Side-chain swaps in a minibinder against an alphaproteobacterial ferredoxin subunit

The starting design was a 65-residue minibinder, two helices joined by a loop, set against the ferredoxin subunit of nitrite reductase and ring-hydroxylating dioxygenase from Alphaproteobacteria.

Target sequence: MPEKLLCAAADLSDTTARIFEVEGVEIGVIRHNDTVVAYRNICPHQGGPVCEGLKMPRVCDELDEQKRSVRQSFDTTEMHFVCPWHGWEFKIETGEAIGDPKIRLSRYKVIERDAQIYVEV

Starting design: PSEKLKELIAKLKTYIKIYKNIVAYFDEAVSSGRPGFNAEVLKSKLDLMRDLVIDMAEEVIKEAQ

The predicted pose of the binder on its target:
């Protein structure tokens, strides 16, 4: 598979995906923990630019022993893209849709070499 | 301060940081004319975050008393 150079590794952050056009396809690239992930910038719901959406941690219910859901909180170990069109959420780590793991973003293999980021297309 | 209070303060700091990032995203999206965002989706996330920050701050105050 041909590798396409995208950018320097230092150009990526964990809060904002960068969008690259590679051979007619938009690819969103973001750092997640110690790794870089790359997804096609198209929401499987209806085509929205999912990688340009809000990035936020998973919201979960806090439960008491005597109570079901007493409040909501963040789980900062799991980050999500929030598609800006209809708010569908996807795990940044895996591309899986929240609530239906059979639905997922199209993922590309990323190579980080010599402080540069490449993608296999 | 108690260990519980220290933990709640650290959690509040994290929630405030998350809130600031969401506000920054909103400000950038509005100012840049970012295509395709739905203001209703973004507003719902801002409202959720506001409620989470307020709830956590109230717990810190309660524990500090």
């Amino acid at each position: 598979m041909p590798e396409k150079l995208l950018c320097a590794a230092a150009d990526l952050s964990d809060t904002t995906a960068r969008i690259f056009e590679v051979e007619g396809v938009e690819i969103g690239v973001i750092r997640h923990n110690d790794t870089v992930v790359a997804y096609r910038n198209i929401c499987p719901h209806q085509g929205g630019p999912v990688c340009e959406g809000l990035k936020m941690p998973r919201v979960c219910d806090e439960l008491d022993e005597q109570k079901r859901s007493v409040r909501q909180s963040f789980d900062t170990t799991e980050m999500h893209f929030v598609c800006p069109w209809h708010g569908w959420e996807f795990k940044i780590e895996t591309g899986e849709a929240i609530g239906d793991p059979k639905i997922r973003l199209s993922r590309y293999k990323v190579i980080e070499r010599d402080a540069q980021i490449y993608v296999e297309v | 301060p108690s260990e519980k209070l220290k933990e709640l303060i650290a959690k509040l700091k994290t929630y405030i940081k998350i809130y600031k990032n969401i506000v920054a995203y909103f400000d950038e999206a509005v100012s840049s004319g970012r295509p395709g965002f739905n203001a209703e989706v973004l507003k719902s996330k801002l409202d959720l975050m506001r409620d989470l920050v307020i709830d956590m701050a109230e717990e810190v105050i309660k524990e500090a008393q």

All structures and effects on binding described here were predicted by computation, and none was measured.

On the binder's first helix, Y15 and I18 lay against target F74, with I18 also reaching target P57, while I22 and Y25 covered target L54. The binder's loop hydrogen-bonded to target P84 and W85. Its second helix ran from target H86 across to V59 and Q72, and along the way binder K45 formed a salt bridge with target E89. Each mutant was made from, and compared with, the working design, meaning the best one so far.

The I22M mutant ranked far higher than the start and became the working design. Binder I22 had touched only target L54, whereas methionine reached M56 as well. Its longer, unbranched side chain probably fitted this hydrophobic stretch of strand better. The first helix also gained contact with target T76 through T14, Y15 and I18, although hydrogen bonds to target L54 and W85 were lost.

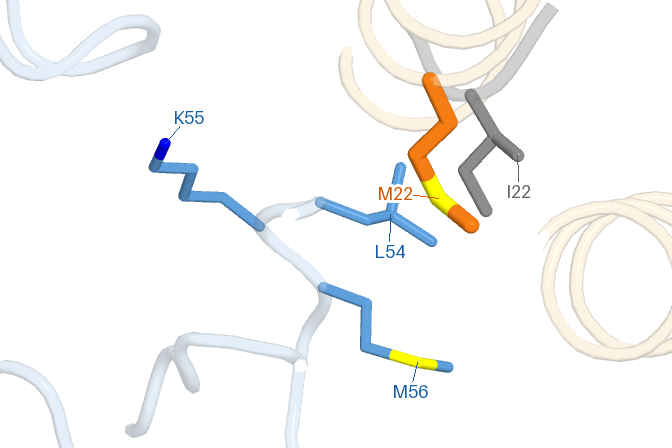
Binder swap I22M, with the old side chain in gray, the new one in orange and target L54, K55 and M56 in blue. Only one of the repeated predictions is pictured each time, with dashes for its possible hydrogen bonds; the description keeps to bonds found in a majority of the models.

Combining I18S with R34Y gave a large predicted loss. On the first helix, the small, polar serine still met target P57 but no longer reached T76. In the binder's loop, tyrosine only grazed target E52, with which arginine had formed a salt bridge, and binder F37 came away from target P49 and P84. Either the thinner packing or the missing charge could have been responsible.

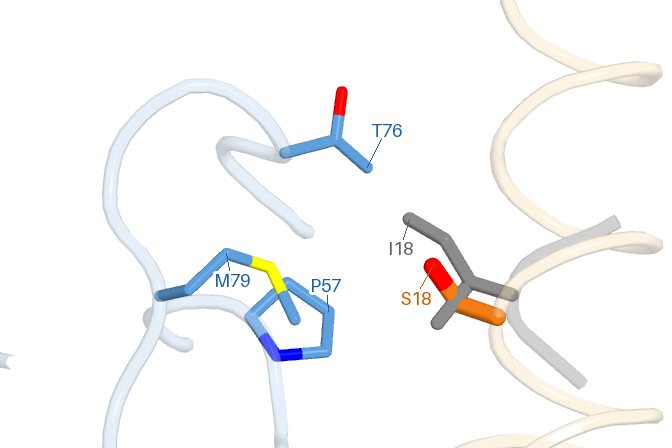
Binder swap I18S beside target P57, T76 and M79.

R34Y paired with L48I also scored far below the working design. The salt bridge to target E52 and the packing of binder F37 disappeared again. On the second helix, isoleucine at 48 made only marginal contact with target V59, where leucine had rested. The shared R34Y swap was a natural suspect, but neither mutant tested it alone.

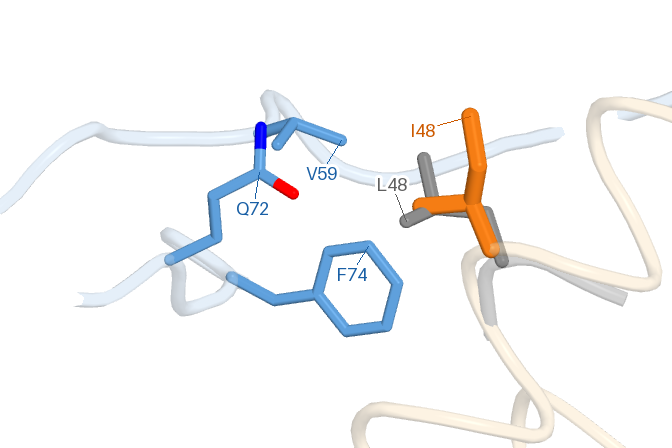
Binder swap L48I with target V59, Q72 and F74.

K45R left predicted binding about the same and was not kept. Like lysine, arginine at this second-helix position lay across target L54, M56 and V82 and paired with E89. It added a hydrogen bond to the backbone of target G87, while binder L46 lost touch with target L54. Either long, positive side chain seemed to serve.

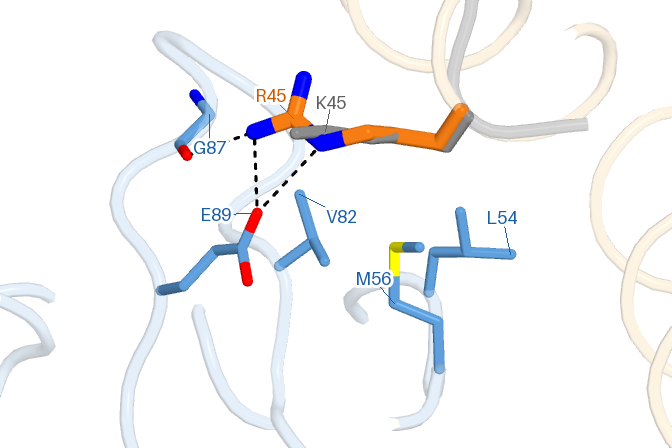
Binder swap K45R among target L54, M56, V82, G87 and E89.

With I18L and Y25F, both on the first helix, predicted binding was much weaker. Leucine retained target P57 but lost T76. Phenylalanine still covered target E52, G53 and L54, yet without the tyrosine hydroxyl it could not hydrogen-bond to the E52 backbone. Each conservative swap thus removed a specific interaction, and their costs could not be separated.

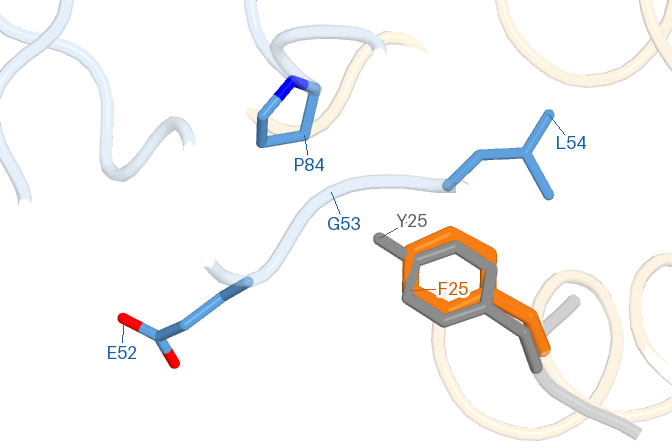
Binder swap Y25F against target E52, G53, L54 and P84.

R34V on its own ranked lower. Valine found a contact with target P84 but gave up the salt bridge to E52, and binder F37 again left target P49 and P84. This single swap showed that arginine was preferable here, probably because it both complemented the acidic target residue and helped hold the binder's loop in position.

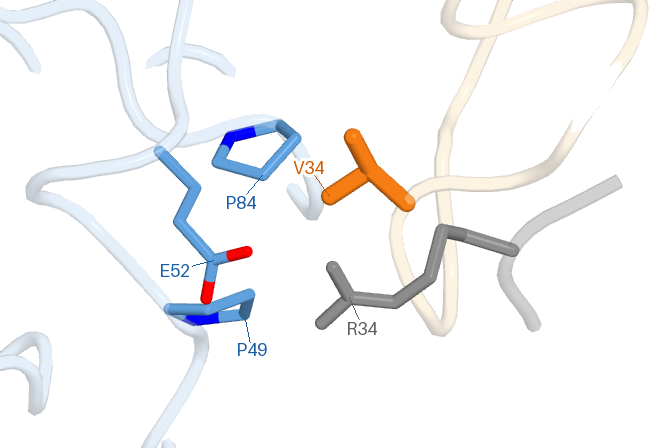
Binder swap R34V near target P49, E52 and P84.

V41I and L46V together increased predicted affinity, and both joined I22M in the working design. On the second helix, the larger isoleucine at 41 kept valine's contact with target H86 and extended to G87. The shorter valine at 46 withdrew from target L54, and binder K45 lost target V82. Better filling beside H86 may have outweighed those losses, although neither swap was tried alone.

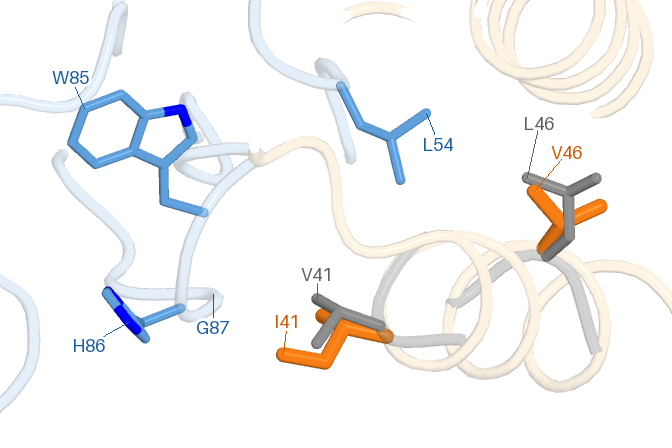
Binder swaps V41I and L46V with target L54, W85, H86 and G87.

The E40P mutant scored level with the new working design and was set aside. Neither side chain made a lasting contact with the target, though binder L42 settled against target P84. Proline usually disrupts a helix, and it was probably tolerated here because position 40 lay near the start of the second one.

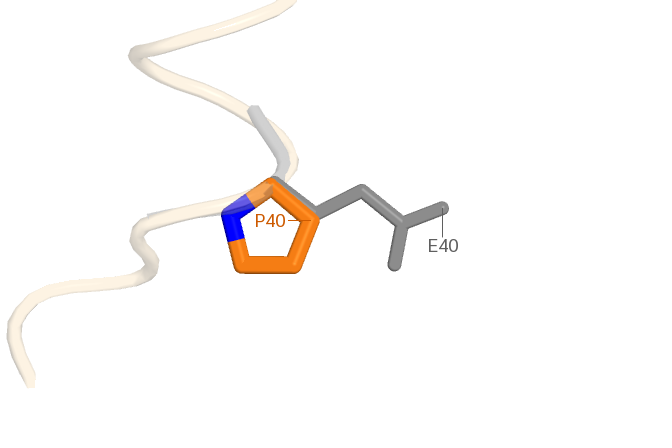
Binder swap E40P, with no target residue near enough to be drawn.

K45R, repeated on this background, again made no appreciable difference to the ranking. Arginine preserved the contacts with target L54 and M56 and the salt bridge to E89, and once more bonded to the G87 backbone. That extra hydrogen bond had brought no predicted gain in either setting, and lysine stayed.

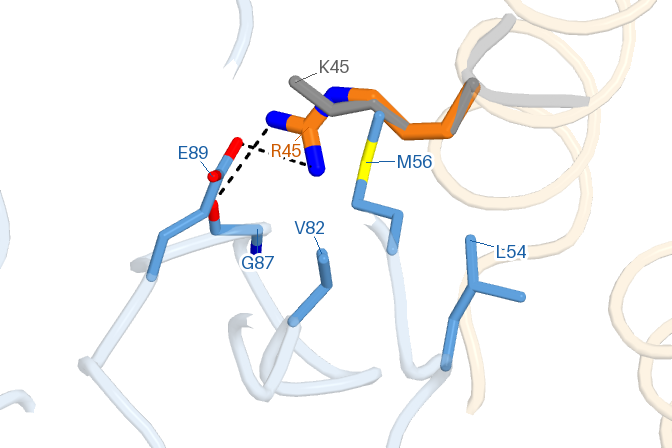
Binder swap K45R on the updated design, with target L54, M56, V82, G87 and E89.

L42I with L52G produced a predicted gain, and both second-helix swaps were carried forward. Isoleucine at 42 sat against target L54, which leucine had only brushed. Binder V46 also reached L54, binder K45 moved from it to target V82, and the backbone of binder P35 bonded to target W85. Glycine at 52 gave up leucine's packing on target Q72, S73 and F74, leaving only a faint touch on F74. Removing that bulk may have let the helix reseat, but the contacts alone did not show which swap helped.

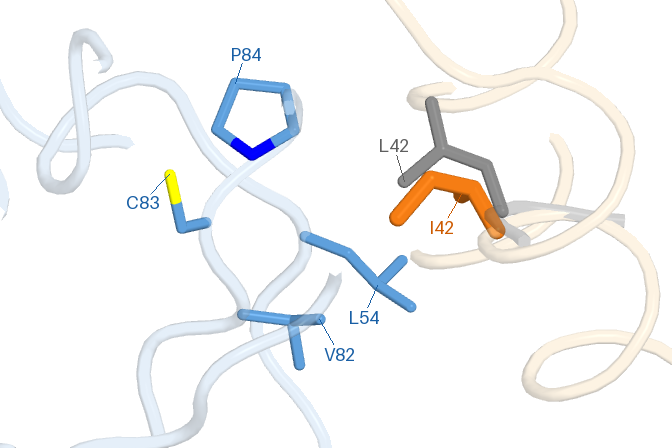
Binder swap L42I beside target L54, V82, C83 and P84.

Predicted affinity decreased sharply with I42L and M49R. Contacts at both positions actually spread: leucine met target L54, V82 and P84, while arginine added target M56 and V59 to methionine's P57 and F74 and bonded to the P57 backbone. However, binder T14 and Y15 lost target T76, and binder L48 lost target F74. A plausible cause was the cost of burying a charge among hydrophobic side chains with no acidic partner.

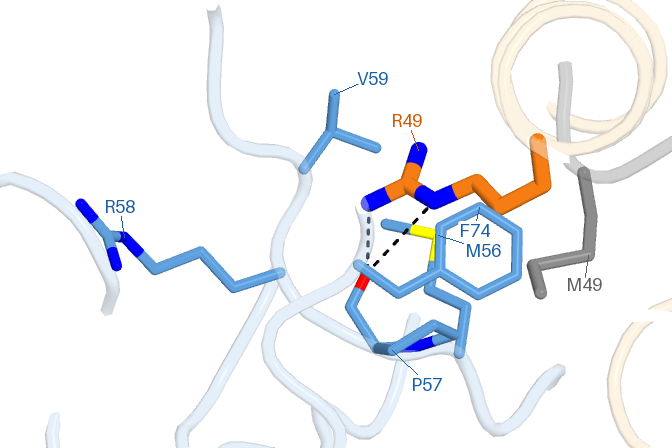
Binder swap M49R among target M56, P57, R58, V59 and F74.

The mutant carrying I41H and M49I ranked far lower. Histidine at 41 only skimmed target H86 and G87, whereas isoleucine had rested on H86. Isoleucine at 49 kept target P57 and F74 and added M56, but binder V46 slipped off target L54. A polar ring at 41 or a branched side chain at 49 may have fitted poorly, and the pair left that question open.

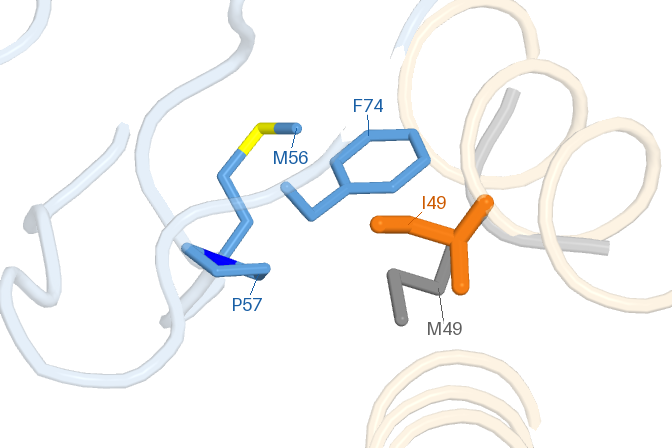
Binder swap M49I with target M56, P57 and F74.

P1M with I42L ranked about even with the working design, which was left unchanged. The binder's first residue stayed clear of the target in both forms. Leucine at 42 traded target L54 for P84, while binder K45 regained L54. Leucine therefore seemed acceptable here, which pointed to M49R as the likelier cause of the earlier loss and suggested that L52G had contributed to the gain it shared with L42I.

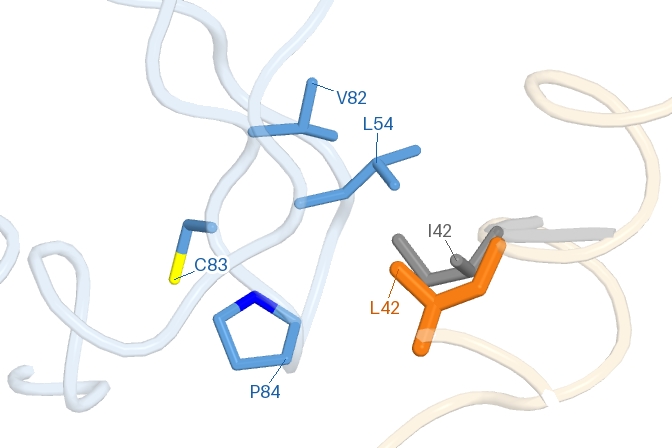
Binder swap I42L near target L54, V82, C83 and P84.

K45E made predicted binding far weaker. Lysine had lain on target M56 and V82 and paired with E89, whereas glutamate touched only L54, and the binder shifted on the target. Binder F37 and V46 lost contacts as well. Repulsion from target E89 was the likely cause, consistent with arginine having substituted for lysine without harm.

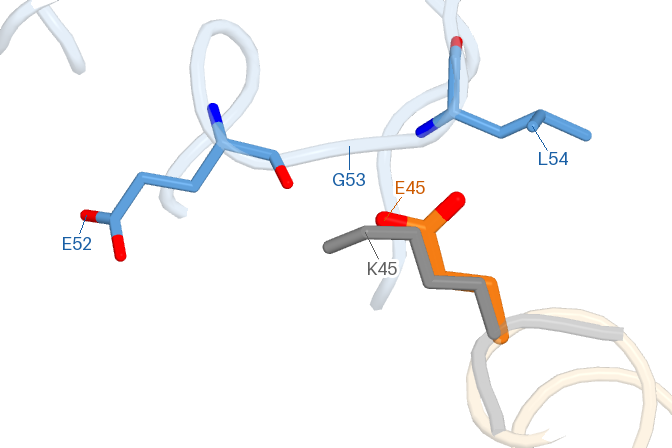
Binder swap K45E with target E52, G53 and L54, the old binder overlaid on the new pose.

K11L together with N21V scored far below the working design. These first-helix positions had made little or no contact, but leucine now met target F74 and valine met target T16 and L54. Meanwhile binder Y15 lost its hydrogen bond to the target F74 backbone and its packing on F74 and T76. The added hydrophobic surface may have drawn the helix into a poorer arrangement at the tyrosine's expense.

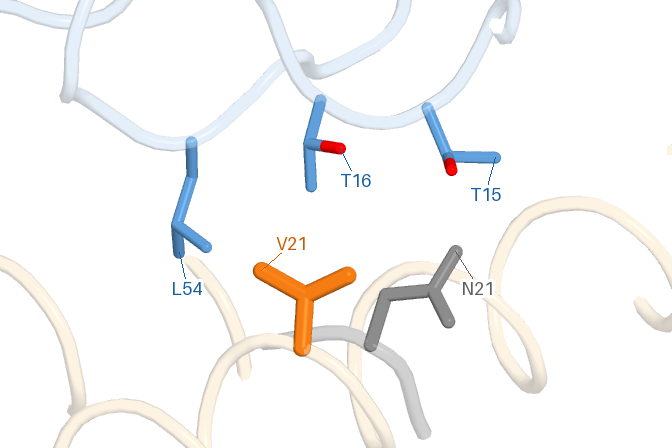
Binder swap N21V with target T15, T16 and L54, the old binder overlaid on the new pose.

I42R and G52S brought a large predicted loss. Arginine at 42 found no stable partner in place of isoleucine's contact with target L54. Binder V46 also left L54, and binder P35 lost its hydrogen bond to target W85. Serine at 52, much like glycine, remained at the fringe of target F74. The contacts pointed mainly to the charge placed at a hydrophobic site, though a cost from serine could not be excluded.

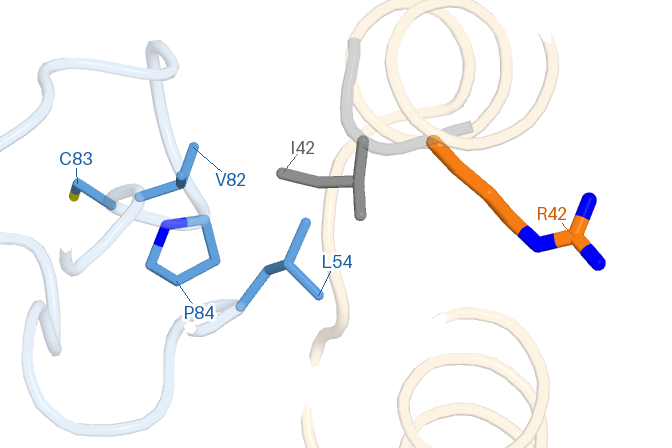
Binder swap I42R beside target L54, V82, C83 and P84.

The best design overall carried I22M, V41I, L42I, L46V and L52G. It ranked far above the start, and its interface was predicted with confidence.

Final sequence: PSEKLKELIAKLKTYIKIYKNMVAYFDEAVSSGRPGFNAEIIKSKVDLMRDGVIDMAEEVIKEAQ

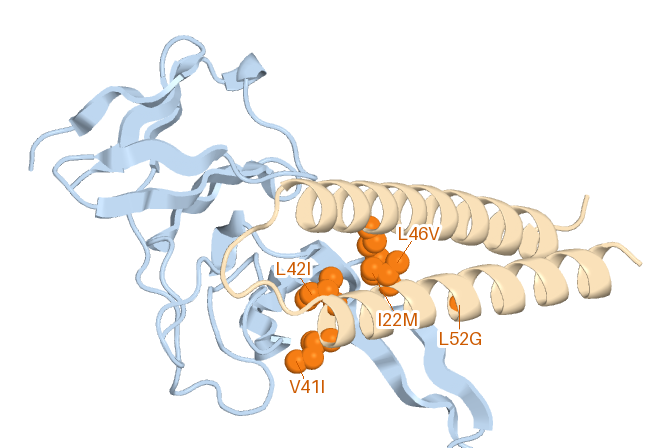
The whole final complex, with the target in pale blue, the binder in pale orange and side chains that differ from the start as orange spheres.

The predictions favored a binder that covered the target's hydrophobic strand residues L54, M56, P57, V59 and F74 with well-fitted nonpolar side chains. Methionine at binder position 22 had the clearest support. Around it, the best design used isoleucine at 18 and 41, valine at 46, leucine at 48 and methionine at 49, and either isoleucine or leucine appeared to suit 42. A bulky side chain was unnecessary at 52. The favored polar anchors were lysine or arginine at 45 facing target E89 and arginine at 34 near target E52, whose backbone it hydrogen-bonded in the final design. Binder Y15 and Y25 combined ring packing with hydrogen bonds to the target backbone, and binder N38 tied the loop to target P84.

The predictions disfavored a negative charge at binder position 45 and the loss of arginine at 34. On the less direct evidence of paired swaps, they also argued against arginine at 42 or 49, histidine at 41, isoleucine at 48 or 49, replacing I18, removing the Y25 hydroxyl, and adding hydrophobic residues at 11 and 21 that could displace Y15.